Engineer: The target is the CRISPR-associated exonuclease Cas4 from Thermofilaceae, possibly just one domain of it: MSLYSLEELDLLPVVLLKEYAYCPRYAYFQFRVGGEYATPSMLVASELGAPDFEVPDGWEAYRSVYVKSRALGLHGFADAVLKRGGLVRVVEAKALTRVTRRSLFGRARHVLVQAVAYALLAEETLKATADAVIVLGSEGRVEVRVTPALRSYVVSLASSMRRSLASPEPPPRVQSWKCGYCYYRRLCRQLMP

The starting binder is a nanobody: QVQLVESGGGLVQAGGSLRLSCAASGLILSLYDLGWFRQAPGKEREFVAAINVFEITEYADSVKGRFTISRDNSKNTQYLQMNSLKPEDTAVYYCAADFFPRPWFGDDADYWGQGTQVTVSS

Co-folded model of the target and the binder:
């Protein structure tokens, strides 16, 4: 049973969009089939107690911030949001992952998607402008400007995900490092491409 | 049903130019990293150019400075502008689309076109 409004029942969690960006079939199975802790993903809470980090002068920091957008159909808890006047910056913490700019624009693209999605949601929720996102790893701190190209990509991904999850057919198989230990690996193989 | 359809190939004299197009249907181009590959008779397919979802480009050394990859997401189409063509550019050119980032794009892709012949006369 959901404790949230009917409006929030239509929203998908940002975490699911992150998984979609890496493997559309995994997101599809998690949503349609369940099995790996299949509680409502619409209410995904971010990990509480994001690692300490220095807050820049003039910025205020808020942790575990609930953000949502009806236009994007997404919601979730950002690890932290930095605010200064009309500006916001989302902090996404990956405590066990080293991050670099190269990886965020490449193999770790799904992490960048997650951070930017929270930023877009924060704009609507907090009535502010997200100029950048900050990704914190076990090593590395990367600040990425929220450009029009990034905005467009994340918006298109969210729309694509919602359409895919509504389809009776799973999306095409995509090979990734997750296939070796994917919870749905047997189901995925049975469906073939 | 995803389809990638190349066009714009043909016969051209050395030093000339061609523009290849790759129109996509059944996929939203803006969600994919895109690329061009080519295969000459008796040779393995080789990478030519790529452009990712952030508009960042990469080129094979043999074509850098002569070829330009681009995309028009509103037309769901990618392009390869080929200038200063040489006889060694003669090949079947394939467009490709890949949902995952680049390292695996070069060896395999989610979708391939059927190819278009480019012949550069000596």
């Amino acid at each position: 049973m959901s404790l949230y409004s009917l409006e929030e029942l239509d929203l998908l969690p940002v975490v699911l969009l992150k998984e979609y960006a890496y493997c559309p079939r995994y997101a599809y199975f998690q949503f349609r089939v369940g099995g790996e802790y299949a509680t409502p993903s619409m209410l995904v809470a971010s990990e509480l107690g994001a690692p300490d980090f220095e807050v820049p002068d003039g910025w205020e920091a808020y942790r575990s911030v609930y953000v949502k957008s009806r236009a994007l159909g997404l919601h979730g808890f950002a690890d932290a949001v930095l605010k200064r006047g009309g500006l916001v910056r989302v902090v996404e913490a990956k405590a066990l992952t080293r991050v670099t700019r190269r990886s965020l624009f490449g193999r770790a693209r799904h992490v960048l998607v997650q951070a930017v999605a929270y930023a877009l949601l924060a704009e609507e929720t907090l009535k502010a402008t997200a100029d950048a996102v900050i990704v914190l790893g076990s090593e590395g701190r990367v600040e990425v400007r929220v450009t029009p190209a990034l905005r467009s990509y994340v918006v298109s991904l969210a729309s694509s995900m919602r359409r895919s999850l509504a389809s009776p057919e799973p999306p095409p198989r995509v090979q990734s490092w997750k296939c070796g230990y994917c919870y749905y690996r047997r189901l995925c193989r049975q469906l073939m491409p | 049903q995803v389809q990638l359809v190349e066009s714009g190939g043909g016969l051209v004299q050395a030093g000339g130019s061609l523009r290849l197009s790759c129109a996509a249907s059944g996929l939203i181009l803006s969600l994919y990293d895109l690329g061009w590959f080519r295969q000459a008779p008796g040779k393995e397919r080789e990478f030519v150019a790529a452009i990712n979802v952030f508009e960042i480009t990469e080129y094979a050394d043999s074509v850098k400075g002569r070829f330009t990859i681009s995309r028009d997401n509103s037309k769901n189409t990618q392009y390869l502008q080929m200038n200063s063509l040489k006889p060694e550019d003669t090949a079947v050119y394939y467009c490709a689309a890949d949902f995952f980032p680049r390292p695996w794009f070069g060896d395999d892709a989610d979708y391939w076109g059927q190819g278009t012949q480019v012949t550069v006369s000596s």

Where does it sit?

Analyst: Against several helices and their neighbouring loops, including target residues F105, R109 and Y153. Numbering runs sequentially along each chain, without an antibody scheme. All structures and binding outcomes here are computed predictions, not measurements.

Engineer: What about changing the binder's S to W at position 30, F to Y at 54 and P to M at 101?

Analyst: That variant comes out far behind in the prediction, with no reliable placement. Originally, binder F54 nestles among target F105, R109, L150 and Y153, where a hydroxyl might fit poorly, but any of the substitutions could be responsible.

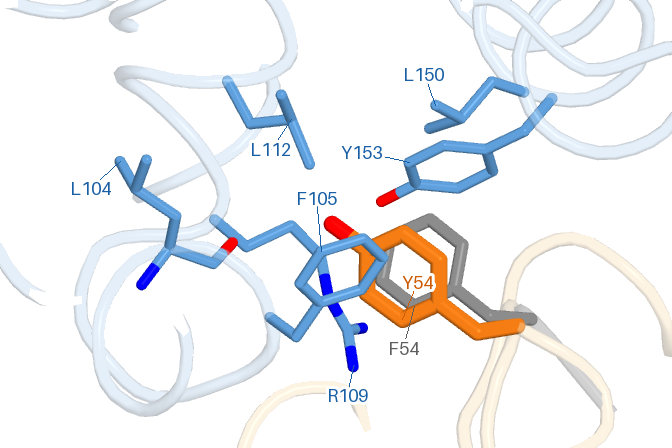
F to Y at 54, overlaid on the earlier pose near F105, R109 and Y153, with the old side chain gray, the new orange and target residues blue. Only one of the repeated predictions is pictured each time, with dashes for its possible hydrogen bonds; the text counts only contacts that most of the models share.

Engineer: F to Y at position 99?

Analyst: The modelled interaction gets stronger, making this the incumbent. The CDR3 ring still rests against target A21 and P24, trades L157 for V174, and hydrogen-bonds to Y20's backbone. Binder D110 also gains contact with V174 and Q175. The added hydroxyl probably anchors the ring.

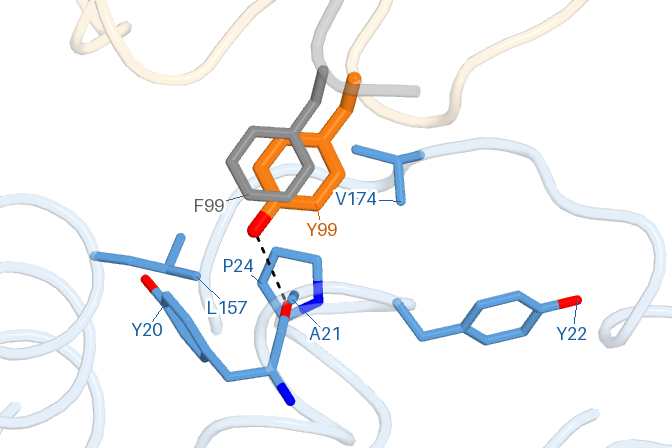
F to Y at 99, with target Y20, A21, P24 and V174.

Engineer: Y to K at 99, with P to L at 101?

Analyst: The prediction puts it far behind, without a dependable pose. Lysine removes the ring, while leucine replaces a proline lying against target G106 and R109. Their effects can't be separated.

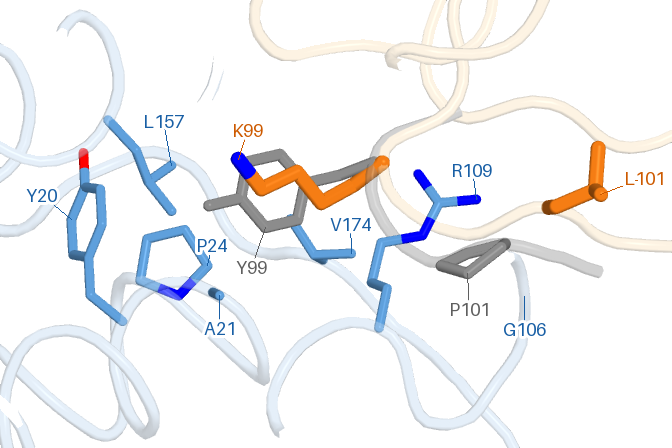
Y to K at 99 and P to L at 101, with target Y20, P24 and R109.

Engineer: L to I at 31, with P to G at 103?

Analyst: This comes out ahead in the prediction, and both substitutions carry forward. In CDR1, isoleucine meets the same target residues as leucine: Y153, S156 and L157. Position 103 makes no lasting contact either way, so the contacts don't explain the gain.

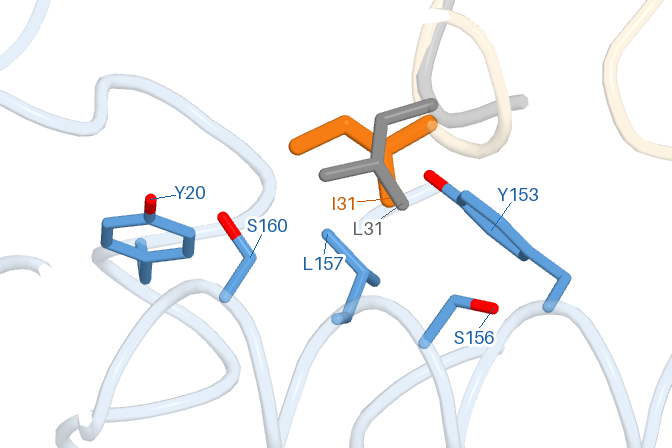
L to I at 31, with target Y153, S156 and L157.

Engineer: D to E at 33, V to P at 53 and Y to K at 99?

Analyst: The modelled interaction gets much weaker, and placement becomes uncertain. The substitutions disturb binder D33's salt bridge to target R109, V53's contact with R109 and Y153, and the Y99 ring all at once.

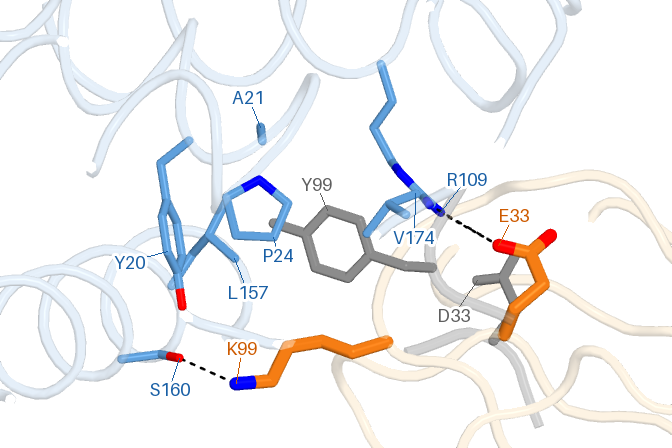
Y to K at 99 and D to E at 33, with target Y20, P24 and R109.

Engineer: G to I at 26, Y to R at 32 and Y to D at 111?

Analyst: Far behind in the prediction. Binder Y111's hydrogen bond to target R173's backbone disappears, along with light contacts from positions 26 and 32. Binder V2 and D110 also release target P172 and V174, suggesting that this edge loosens.

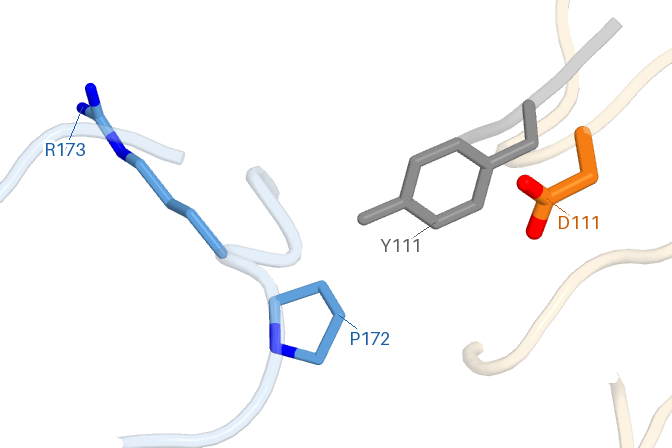
Y to D at 111, with target P172 and R173.

Engineer: V to F at 53, with R to L at 102?

Analyst: It falls far behind in the prediction, with no credible pose. Phenylalanine may crowd target R109 and Y153, and leucine's side chain cannot replace binder R102's hydrogen bond to target Q175's backbone.

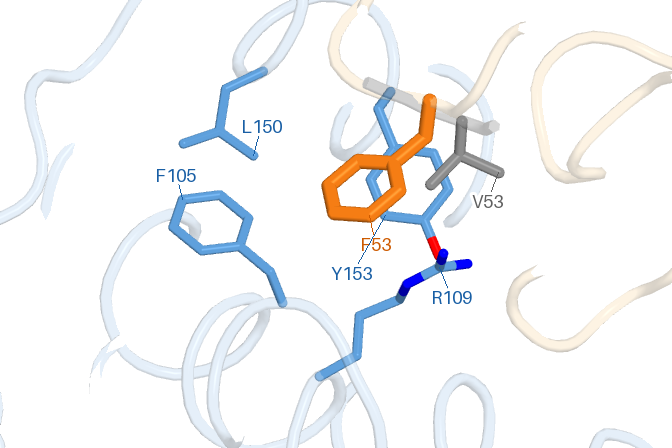
V to F at 53, with target R109 and Y153.

Engineer: I to D at 31?

Analyst: The modelled interaction becomes much weaker. Aspartate keeps target L157 and hydrogen-bonds to S160, but loses Y153 and S156. One hydrogen bond apparently cannot pay for putting a charge against this largely hydrophobic helix face.

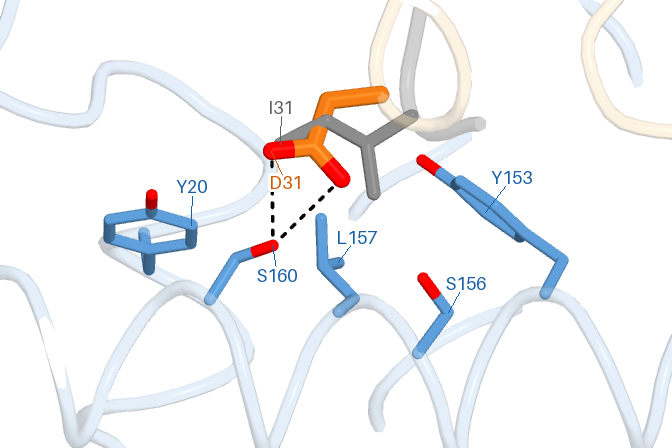
I to D at 31, with target Y153, S156, L157 and S160.

Engineer: V to L at 53?

Analyst: This lands far behind in the prediction, with no trustworthy placement. Leucine is hydrophobic too, so the space beside target R109 and Y153 probably demands valine's compact, branched shape.

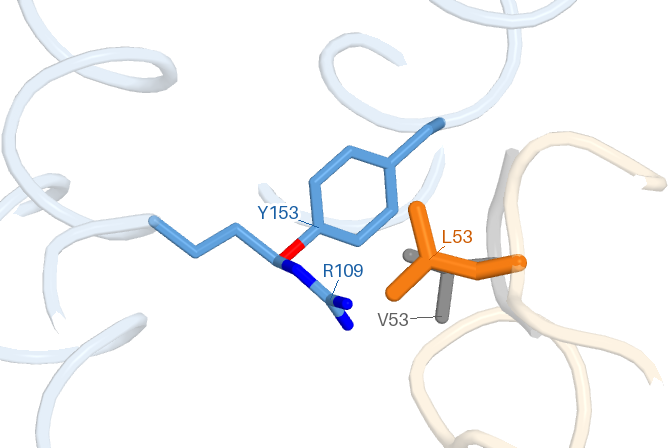
V to L at 53, with target R109 and Y153.

Engineer: I to E at 56, with P to K at 101?

Analyst: It comes out about level in the prediction, so the incumbent stays. Position 56 has no stable contact before or after. Lysine only grazes target G106, R107 and R109, and binder V53 loses R109, suggesting that proline's snug contact is dispensable.

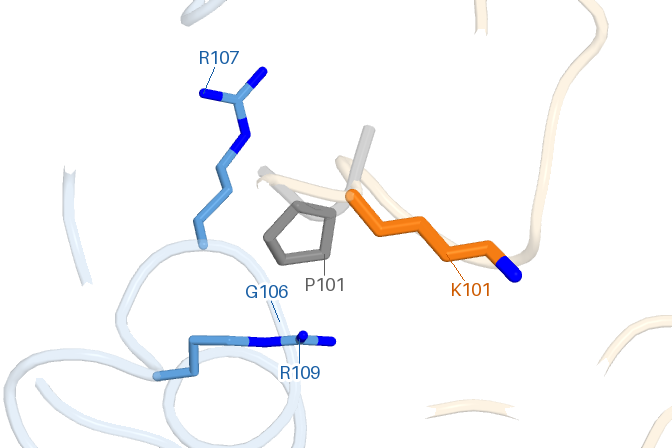
P to K at 101, with target G106, R107 and R109.

Engineer: S to N at 30, P to W at 101 and D to P at 110?

Analyst: The modelled interaction gets weaker. Asparagine hydrogen-bonds to target S156, but position 101 loses G106 and R109, and 110 loses V174. The binder shifts, and its new contacts, including those with target F105 and R107, apparently don't compensate.

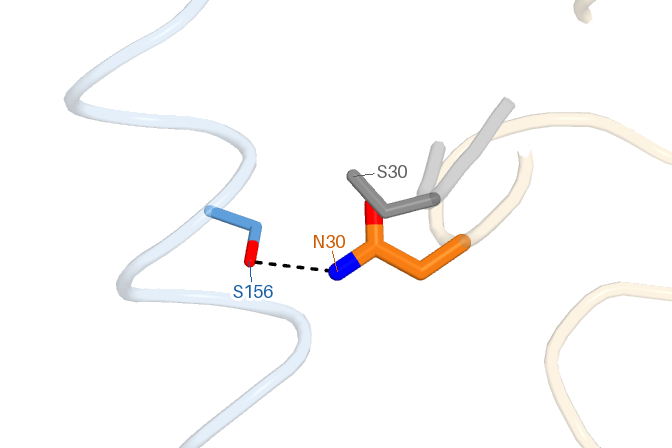
S to N at 30, with target S156.

Engineer: G to V at 26, with E to S at 55?

Analyst: The variant comes out behind in the prediction. Serine only brushes target A149, which glutamate rested against. Valine loses glycine's faint contact with P172, and binder V2, D110 and Y111 lose contacts along that target loop. Both variants replacing G26 loosen this edge, though neither isolates it.

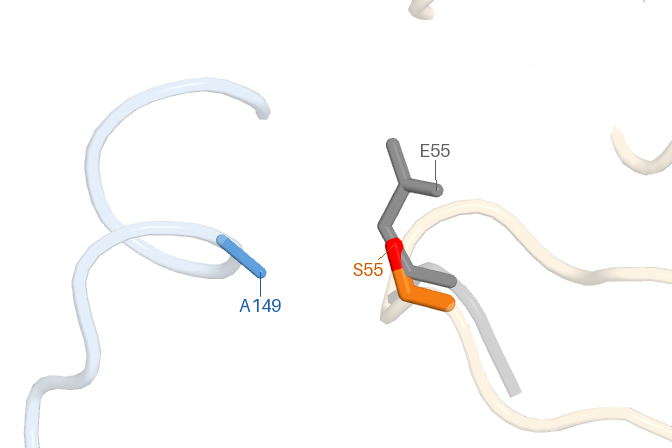
E to S at 55, with target A149.

Engineer: V to Q at 53, R to Y at 102 and D to V at 110?

Analyst: A much weaker modelled interaction, with no settled pose. The replaced residues contacted target R109 and Y153, Q175, and V174, respectively. Glutamine might misfit at 53, but blame can't be assigned.

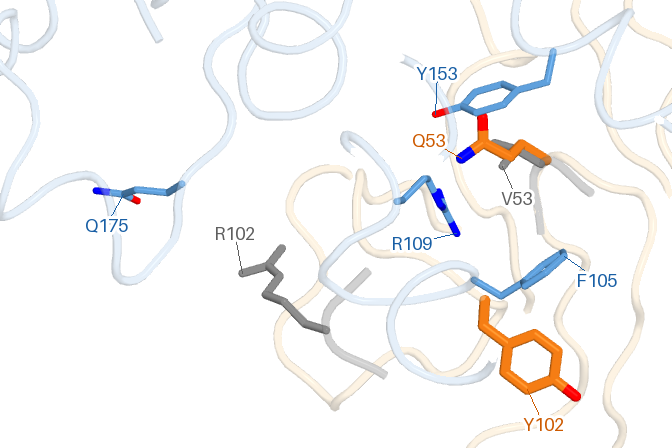
R to Y at 102 and V to Q at 53, overlaid on the earlier pose near target R109, Y153 and Q175.

Engineer: F to D at 54, with P to E at 101?

Analyst: In the prediction it trails far behind, with no convincing placement. Binder F54 fills a mostly hydrophobic pocket of target F105, R109, L112, L150 and Y153. A small, charged aspartate probably suits it badly, though glutamate may contribute.

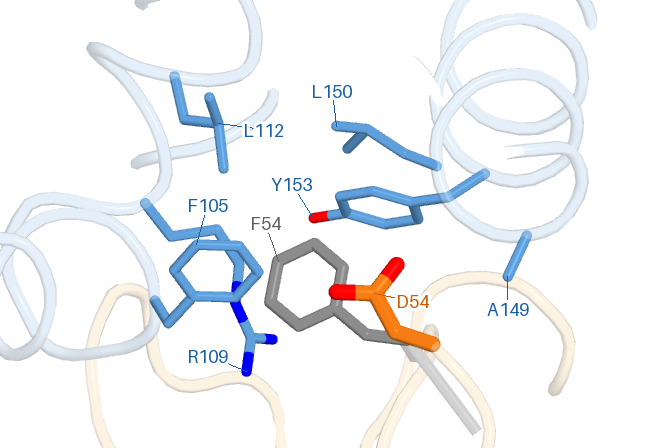
F to D at 54, overlaid on the earlier pose near target F105, L112, L150 and Y153.

Engineer: D to Y at 33, P to N at 101 and R to S at 102?

Analyst: The modelled interaction weakens greatly. Tyrosine leans on target R109 and hydrogen-bonds to F105's backbone, but forfeits the salt bridge. Positions 101 and 102 lose their contacts, including the Q175 hydrogen bond. These losses likely outweigh the gains.

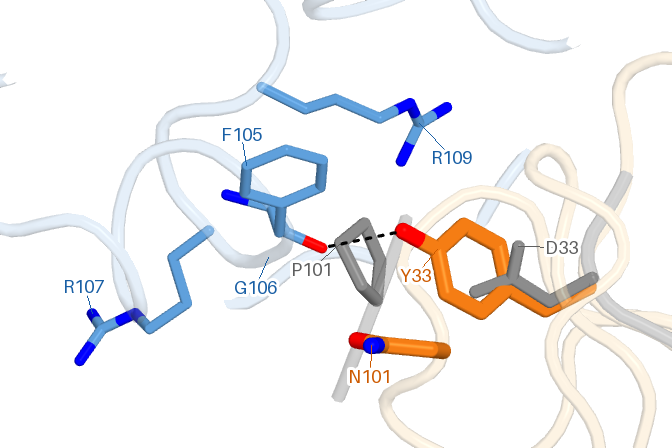
D to Y at 33 and P to N at 101, with target F105, G106 and R109.

Engineer: S to A at 30, F to G at 100 and P to R at 101?

Analyst: It comes out ahead in the prediction and becomes the incumbent. Arginine takes over target Y22 and S176 from binder F100, adds C23 and V174, and hydrogen-bonds to Y22 and the backbones of Y22 and V174. Glycine may make room for it, while alanine, like serine, only skims Y153 and S156. Credit belongs to the combination.

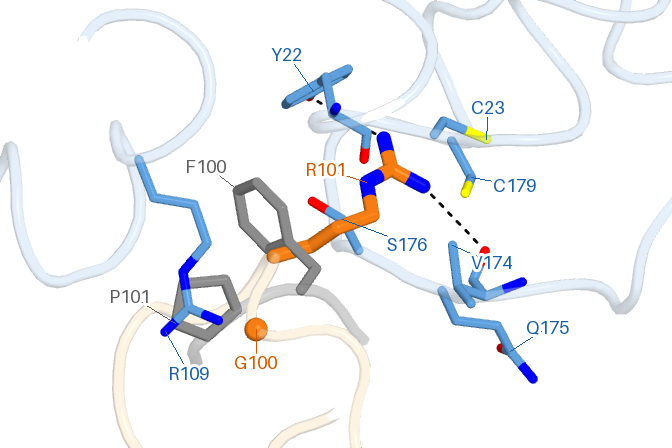
P to R at 101 and F to G at 100, with the old binder overlaid on the new pose near target Y22, V174 and S176.

Engineer: Y to E at 99, R to N at 101 and G to I at 103?

Analyst: The prediction leaves it far behind, with its position unresolved. The ring against target A21 and P24 is gone, and asparagine is probably too short to reproduce arginine's hydrogen bonds. Isoleucine also adds bulk near target G106 and R107.

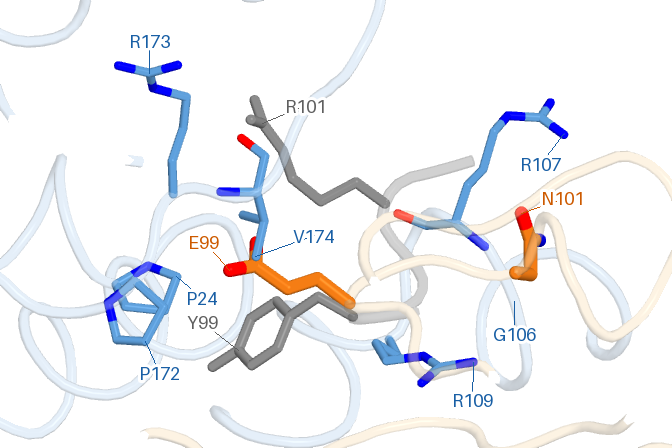
R to N at 101 and Y to E at 99, overlaid on the earlier pose near target P24 and V174.

Engineer: Y to R at 111?

Analyst: The modelled interaction is essentially unchanged, and the incumbent stands. Arginine loses the contact with target P172 but keeps the hydrogen bond to R173's backbone, suggesting that the ring is optional.

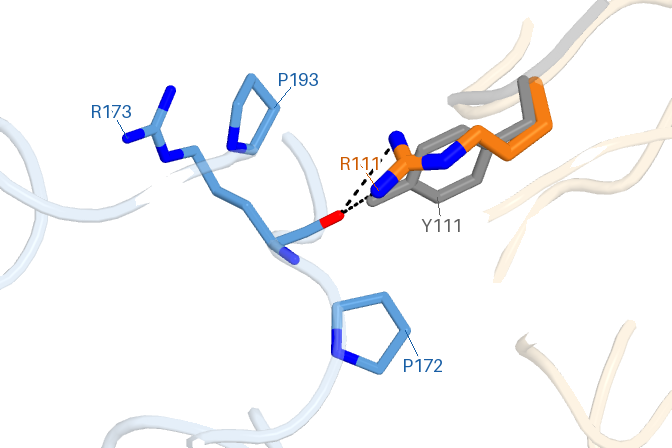
Y to R at 111, with target P172 and R173.

Engineer: Which design is best overall?

Analyst: The one carrying A30, I31, Y99, G100, R101 and G103, far ahead of the start in the prediction, with a confidently modelled interface: QVQLVESGGGLVQAGGSLRLSCAASGLILAIYDLGWFRQAPGKEREFVAAINVFEITEYADSVKGRFTISRDNSKNTQYLQMNSLKPEDTAVYYCAADYGRRGWFGDDADYWGQGTQVTVSS

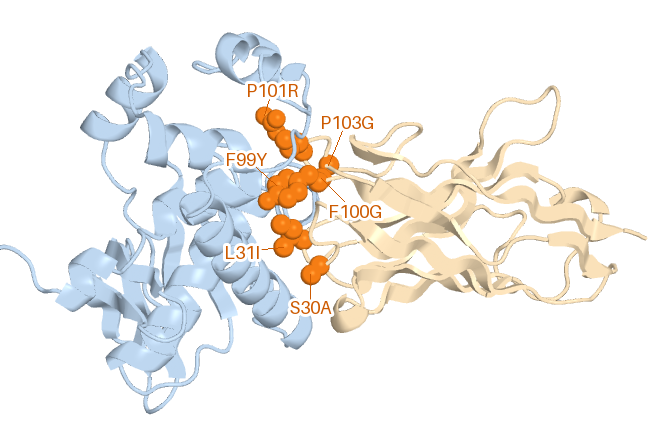
The final complex, with the target pale blue, the binder pale orange and changed side chains as orange spheres.

Engineer: What does this target want from a binder?

Analyst: The predictions favor hydrophobic contact around target Y153, from binder I31, compact V53 and aromatic F54, with D33 pairing with target R109. In CDR3, they favor Y99 reaching target Y20's backbone and R101, beside a glycine, bridging target Y22 and V174. Binder R102, D110 and Y111 hydrogen-bond to the backbone at target Q175 and R173.

They argue against aspartate at binder position 31 and leucine at 53. On evidence from combined substitutions only, avoid also charges at 54 or 99, replacing G26, and giving up the salt bridge.